Minibinder design against an Actinomycetes DUF7768 domain-containing protein

The starting design was a 65-residue minibinder that laid two helices against a DUF7768 domain-containing protein from Actinomycetes. All structures and binding effects described here are computed estimates, and none were measured.

Target sequence: MDITEVKPVVYTAHSKLNFFCRDAICEYVLRLGAVPVNPFRLFDYFLNDRVDRDLVRRGNNNLVRMADEVWVFGPVSNGVLFEIGYAAGLGKTVRYHTVSPTSSEIAPTGAAEVTFEEELLAGAEDGERELRRVIARSLERRRVDESPVLAGQ

Starting design: GKLSPAEARKILRDLYEDKDGLEEKHEYYEERLGEDNEHNQEMYNDLYDMIKFIKKVIKQVEKYL

Computed backbone of the complex, before any changes:
Amino acid sequence: MDITEVKPVVYTAHSKLNFFCRDAICEYVLRLGAVPVNPFRLFDYFLNDRVDRDLVRRGNNNLVRMADEVWVFGPVSNGVLFEIGYAAGLGKTVRYHTVSPTSSEIAPTGAAEVTFEEELLAGAEDGERELRRVIARSLERRRVDESPVLAGQ
Amino acid sequence: GKLSPAEARKILRDLYEDKDGLEEKHEYYEERLGEDNEHNQEMYNDLYDMIKFIKKVIKQVEKYL
Repeated sequence: MDITEVKPVVYTAHSKLNFFCRDAICEYVLRLGAVPVNPFRLFDYFLNDRVDRDLVRRGNNNLVRMADEVWVFGPVSNGVLFEIGYAAGLGKTVRYHTVSPTSSEIAPTGAAEVTFEEELLAGAEDGERELRRVIARSLERRRVDESPVLAGQ
Repeated sequence: GKLSPAEARKILRDLYEDKDGLEEKHEYYEERLGEDNEHNQEMYNDLYDMIKFIKKVIKQVEKYL
């Protein structure tokens, strides 16, 4: 294995409810040959309030901006929905997956299989339809994410 | 998926460590709810939900022991 080989960096977006899945998610990404940036491994849960929570949110959004792609795991929460919308606005590729505490059970999913956490559904005035539009918009952006190296071909 | 008892025990060890950590944080904020701090209430509520969910997952994994 060449430990100096450059690999894509992936922001691993998932709900706080699946906090316990953070290592399985990172393992899954590493085994696929990418580099995971997991907000719960970097900041735990809001760095245990050692700083203003908005500093942690800013940190996470900077990581979304710096990452090559955003990969979403499991049902979408309010926080993850924001990160999806932010990534889409930046033209980042967004990919969807199941979630499990066992990395071998994690698998890619299509946008139609994406589910939303109950709290998010309860707060959506136009129900699930509005949330589906955010997911659909995220898929419209993936073509702007082409590698500059390959663009001259 | 289907877990062997050995796999279940390994997963459960990690789950209980995470649950214990979340409970410690939750207790910290629970003791501070009367301080009328929007921050404390938000953290308390979030941790409550996380603990409730991980307990459900623990029960499911325990079925494979």

The binder's L15, D18, F53, I54 and V57 gathered around target F20, while its L22 and M50 lay against target F19. Its M43, D46 and M50 met target Y45. Salt bridges joined binder D18 to target R22, binder K25 to target D44, and binder E42 and D46 to target R53.

The first variant, V to W at position 57 in helix 2, was predicted to bind more weakly than the starting design. Valine had rested on target F20. Tryptophan kept that contact and reached target P101, while binder I11 settled against target T102. The added contacts do not explain the loss, though the large ring may have fitted awkwardly.

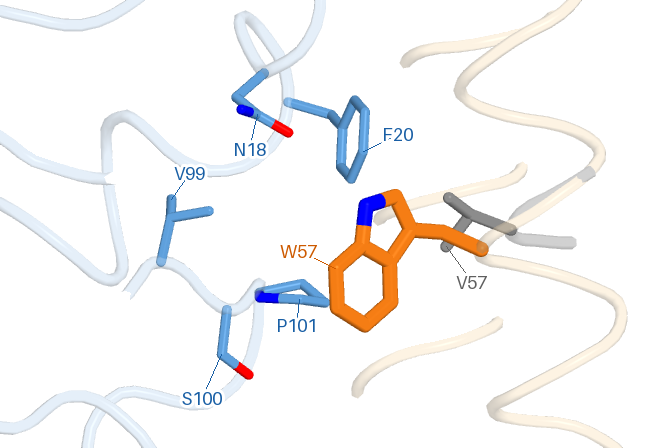
V to W at position 57 near target F20 and P101, with the old side chain gray, the new one orange and target residues blue. Dashes in these pictures mark polar contacts in a single prediction; the text counts only contacts that most of the models share.

With I to T at position 11 in helix 1, the binder was modelled as associating more readily. Isoleucine had only grazed target T102. Threonine hydrogen-bonded to it and lay against target P101, and binder L3 also came to rest on T102. A small hydroxyl-bearing side chain seemed to suit this partly polar loop, and the mutation was kept.

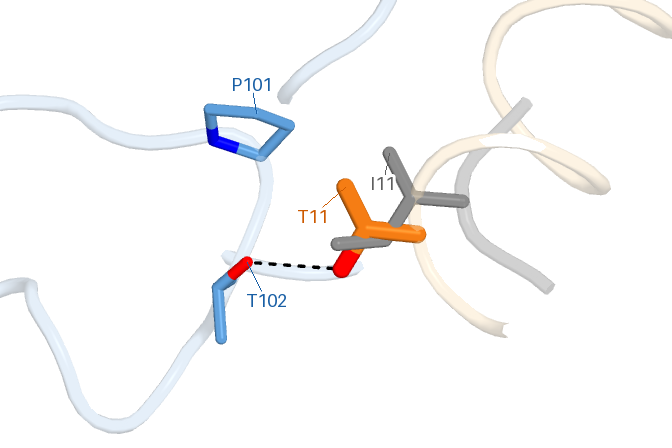
I to T at position 11, beside target P101 and T102.

Changing M to Y at position 50 in helix 2 was expected to make binding far worse than in the best design so far. Methionine had nestled among target K16, L17, F19 and Y45. With tyrosine the binder could not be placed reliably, perhaps because a rigid ring could not follow the space that a flexible chain had filled.

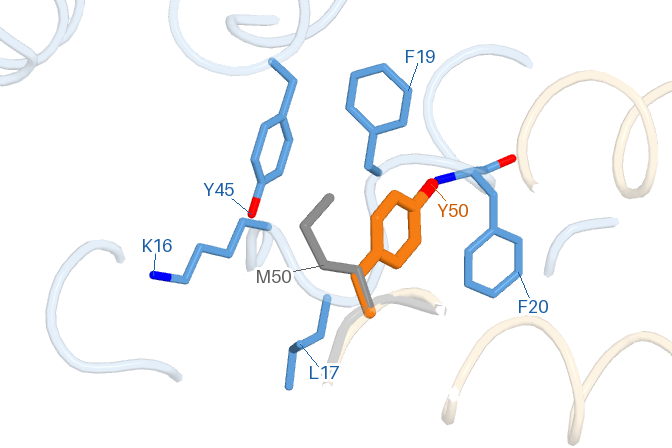
M to Y at position 50, among target K16, L17, F19, F20 and Y45.

The predicted interaction was essentially unaffected by G to S at position 1, in the opening loop. Glycine's backbone hydrogen bond to target E105 gave way to a faint touch, while binder L3 moved against E105. The bond appeared dispensable, and glycine stayed.

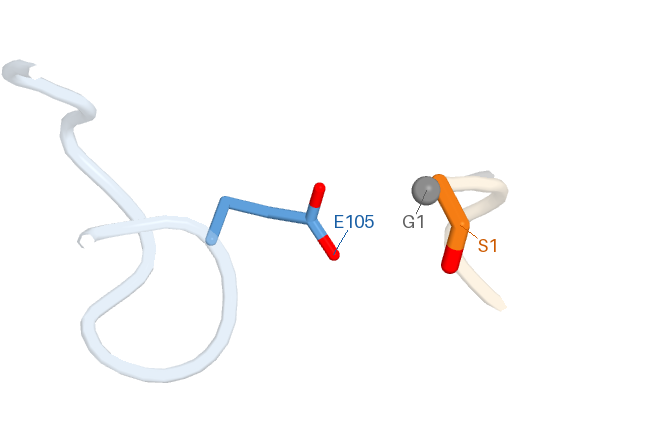
G to S at position 1, with target E105.

Under Q to E at position 60 in helix 2, computed binding was about the same. Neither side chain held a lasting contact with the target, so the new negative charge had no evident partner. The mutation was not kept.

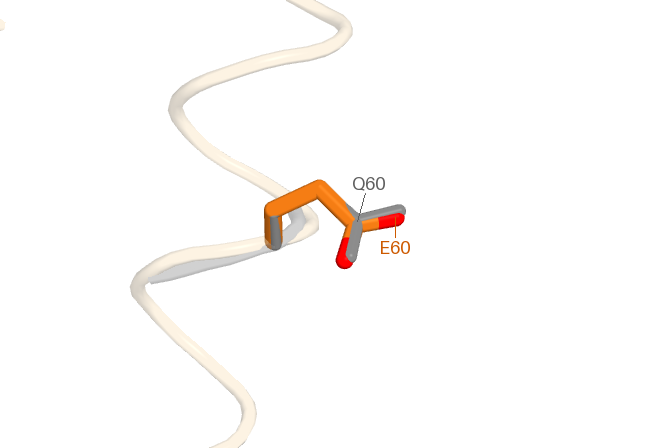
Q to E at position 60, with no target residue close enough to draw.

The variant with M to R at position 50 was predicted to bind far more weakly than the best design so far. Methionine's fit against target K16, L17, F19 and Y45 was replaced by an uncertain binding arrangement. Arginine is flexible too, but its positive charge was probably unwelcome in a largely nonpolar site beside a lysine.

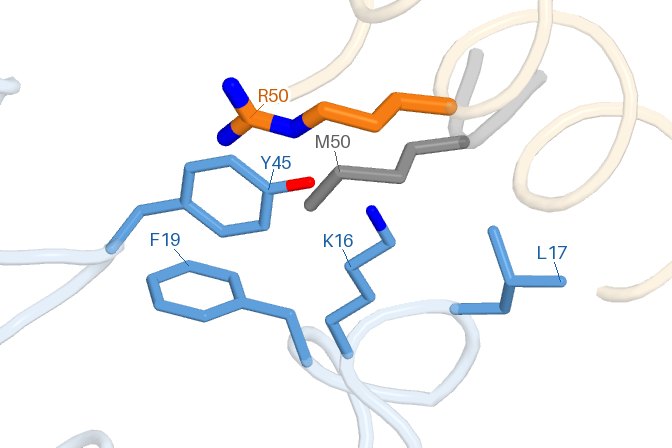
M to R at position 50, among target K16, L17, F19 and Y45.

With K to G at position 2, in the opening loop, the binder was modelled as associating about as readily. Both residues merely brushed target E105, although binder L3 gained contact with it. Lysine's charge apparently contributed little, but the mutation offered no advantage and was dropped.

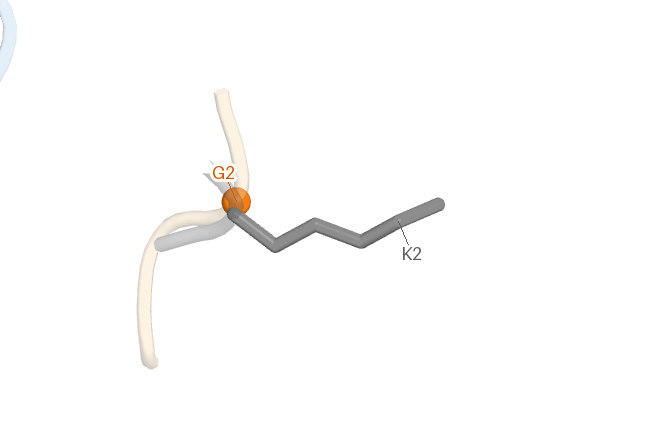
K to G at position 2, with no target residue close enough to draw.

Changing M to V at position 50 was expected to worsen binding. Valine still touched target L17 and Y45 but no longer reached K16 or F19. Binder L22 and L47 moved onto target Y45, binder M43 left Y45 and met target R53, and binder K25 lost its salt bridge to target D44. A short nonpolar side chain seemed unable to fill the site, so methionine stayed.

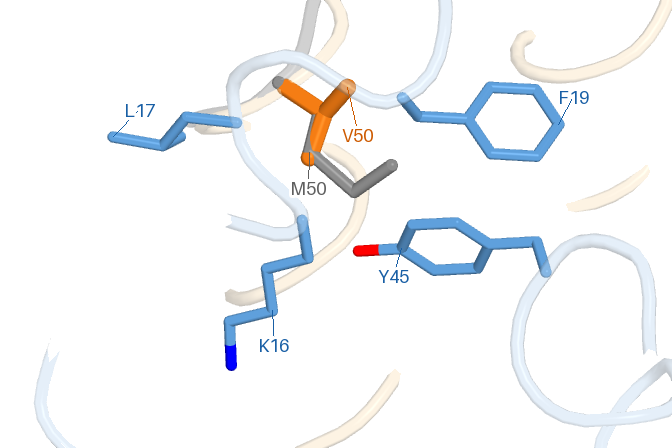
M to V at position 50, among target K16, L17, F19 and Y45.

The predicted interaction benefited from F to Q at position 53 in helix 2. Glutamine lay against target L17 and F20, as phenylalanine had, and binder V57 gained contact with target P101. The slimmer, more polar side chain may have let this end of the helix sit more comfortably. The mutation was carried forward alongside T11.

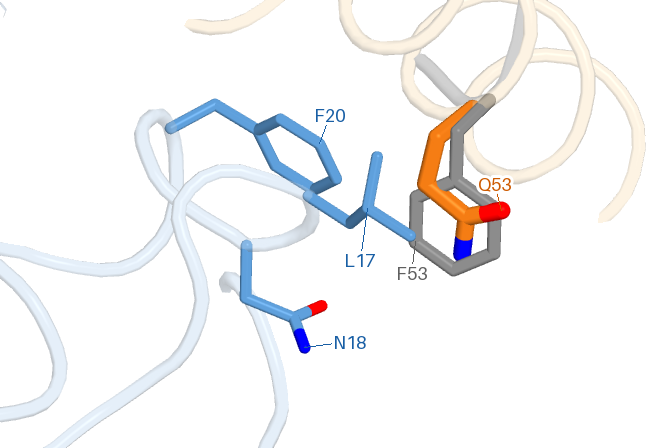
F to Q at position 53, beside target L17, N18 and F20.

Under E to L at position 42 in helix 2, computed binding was about level with the best design so far. Glutamate's salt bridge to target R53 became a glancing contact. Binder D46 also paired with that arginine, which may have made E42 redundant. The mutation was set aside.

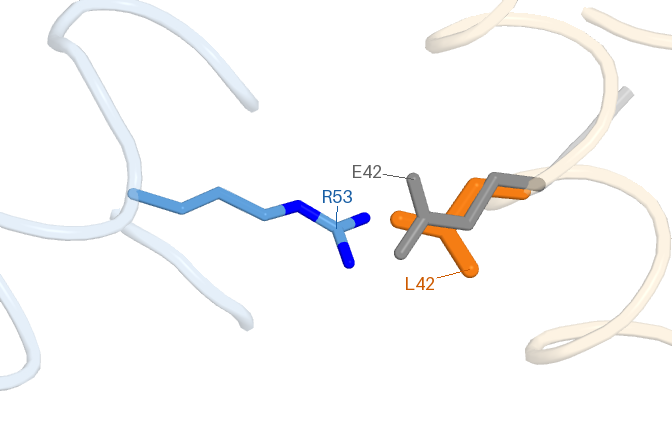
E to L at position 42, with target R53.

The variant with D to L at position 18 in helix 1 was predicted to bind far more weakly. Leucine preserved the packing on target F20 but could not form aspartate's salt bridge to target R22. This charge pair therefore looked important, and nonpolar contact did not replace it.

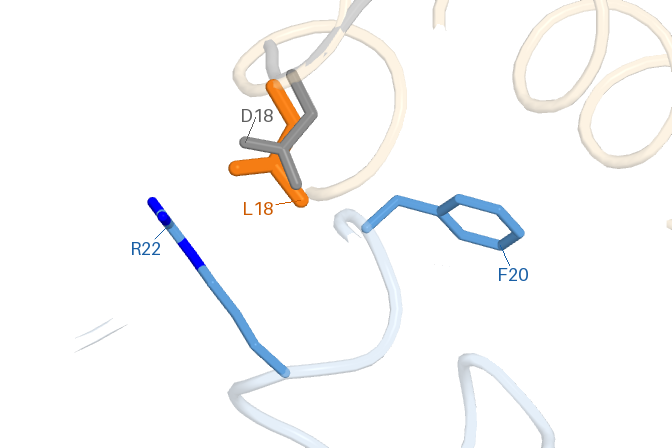
D to L at position 18, beside target F20 and R22.

With K to H at position 2, the binder was modelled as associating much as before. Histidine only skimmed target E105, like lysine and glycine, suggesting that this loop position lay outside the working interface. Lysine was retained.

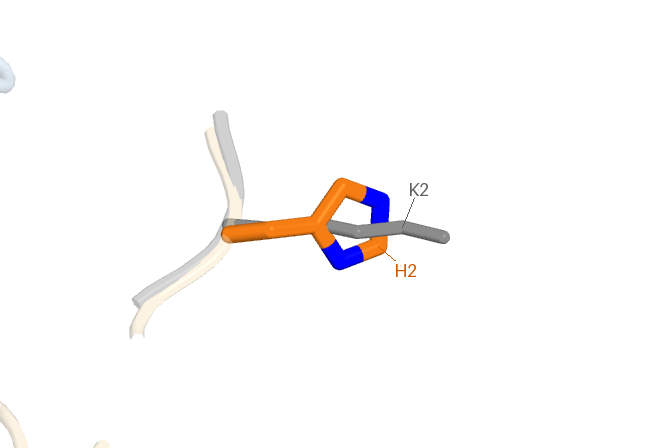
K to H at position 2, with no target residue close enough to draw.

Changing E to A at position 42 was expected to make little difference to binding. The salt bridge to target R53 disappeared, and alanine made no persistent target contact. Neither charge nor length seemed necessary here, and the best design so far stood.

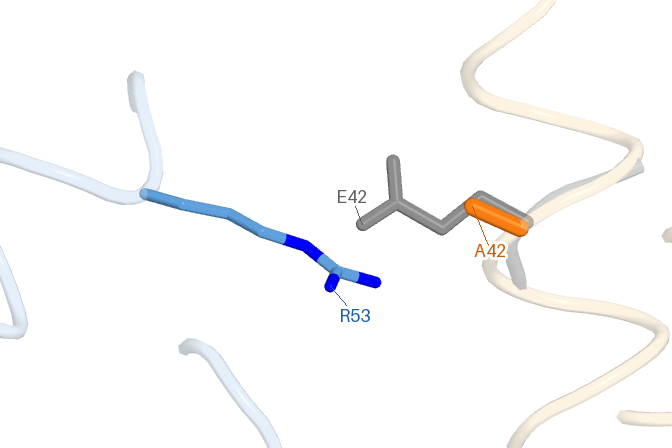
E to A at position 42, with target R53.

The predicted interaction was largely unchanged by E to V at position 42. Valine just grazed target R53 where glutamate had formed a salt bridge. Even a branched residue less suited to helices was tolerated, but it was not adopted.

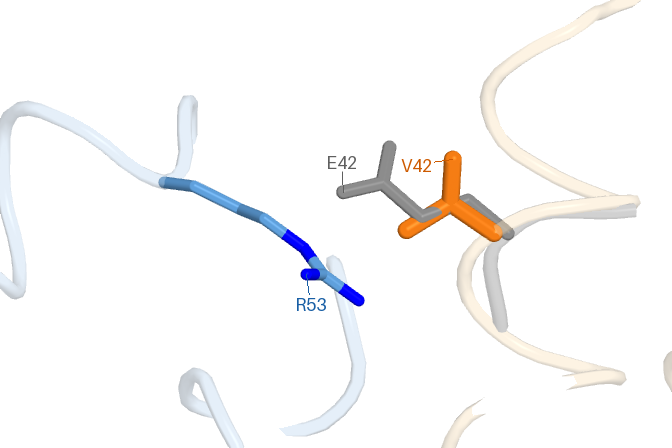
E to V at position 42, with target R53.

Under I to L at position 54 in helix 2, computed binding was favoured. Both isomers sat against target F20, and the only contact change was the loss of a hydrogen bond between binder H39 and target D49. That does not explain the gain, although leucine may have fitted the ring better or stabilised the helix. It joined T11 and Q53 in the best design so far.

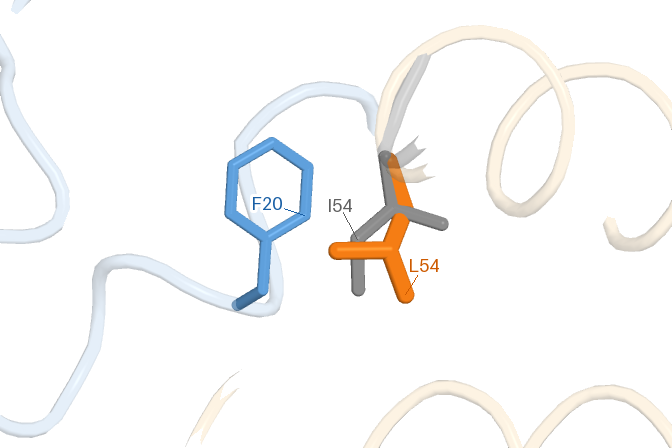
I to L at position 54, beside target F20.

The variant with D to F at position 46 in helix 2 was predicted to bind more weakly. Phenylalanine still lay against target K16 and Y45, but it lacked aspartate's hydrogen bond to Y45 and salt bridge to target R53. Binder M43 also lost contact with target D49. The site appeared to prefer a small acidic group, so aspartate stayed.

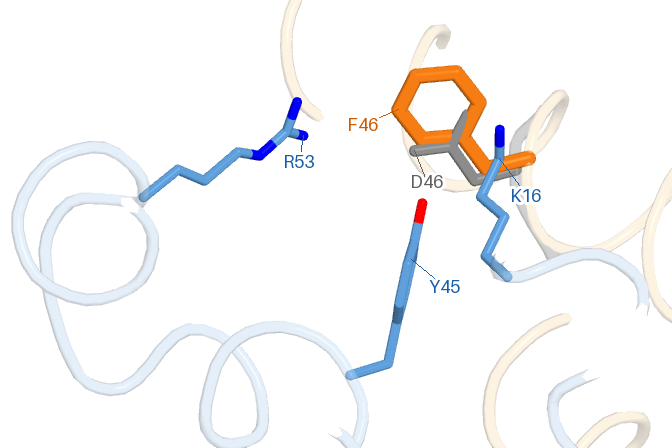
D to F at position 46, among target K16, Y45 and R53.

With L to S at position 54, the binder was modelled as associating far less readily. Serine still touched target F20, but binder L3 slipped off target E105 and binder L15 off target P101. A small polar residue probably covered the ring poorly and supported the neighbouring packing less well. Leucine was retained.

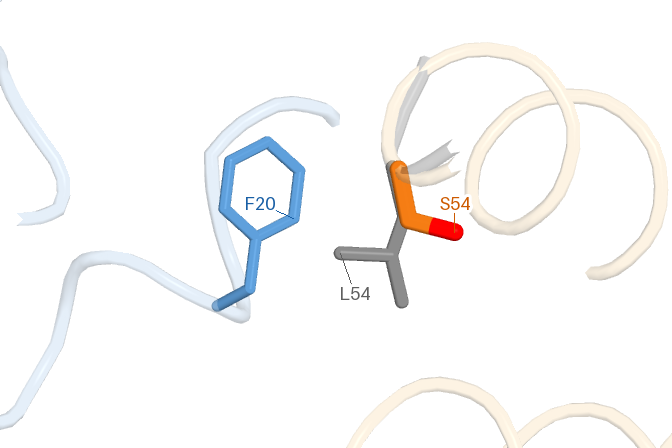
L to S at position 54, beside target F20.

The best design overall combined I to T at position 11, F to Q at position 53 and I to L at position 54. It was predicted to bind far better than the starting design, with a confidently modelled interface.

Final design: GKLSPAEARKTLRDLYEDKDGLEEKHEYYEERLGEDNEHNQEMYNDLYDMIKQLKKVIKQVEKYL

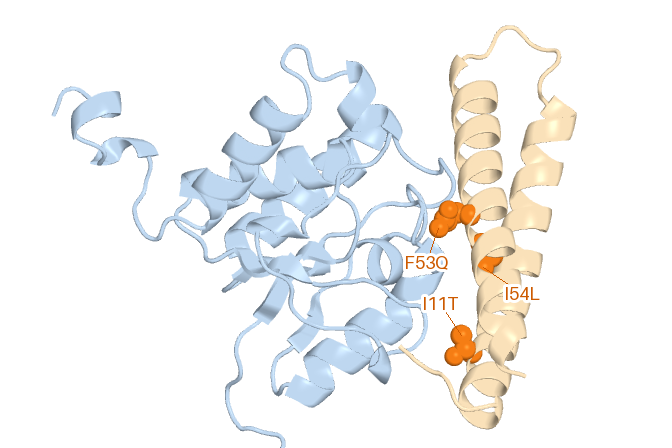
The whole final complex, with the target pale blue, the binder pale orange and side chains that differ from the start as orange spheres.

Overall, the predictions favoured a fitted nonpolar core supported by particular polar contacts. Binder position 50 did best with a long, flexible, uncharged methionine against target K16, F19 and Y45. Around target F20, the binder preferred leucine at 54, glutamine over phenylalanine at 53, and valine over tryptophan at 57. Binder L15, L22 and M43 also packed at the interface but were never varied.

The favoured polar residues on the binder were aspartate at 18 for target R22, aspartate at 46 for target Y45 and R53, and threonine at 11 for target T102. Binder positions 1, 2, 42 and 60 tolerated the mutations tried, even where a hydrogen bond or salt bridge was lost. The predictions argued against nonpolar replacements at 18 or 46, a small polar residue at 54, a bulky ring at 57, and aromatic, positively charged or short side chains at 50.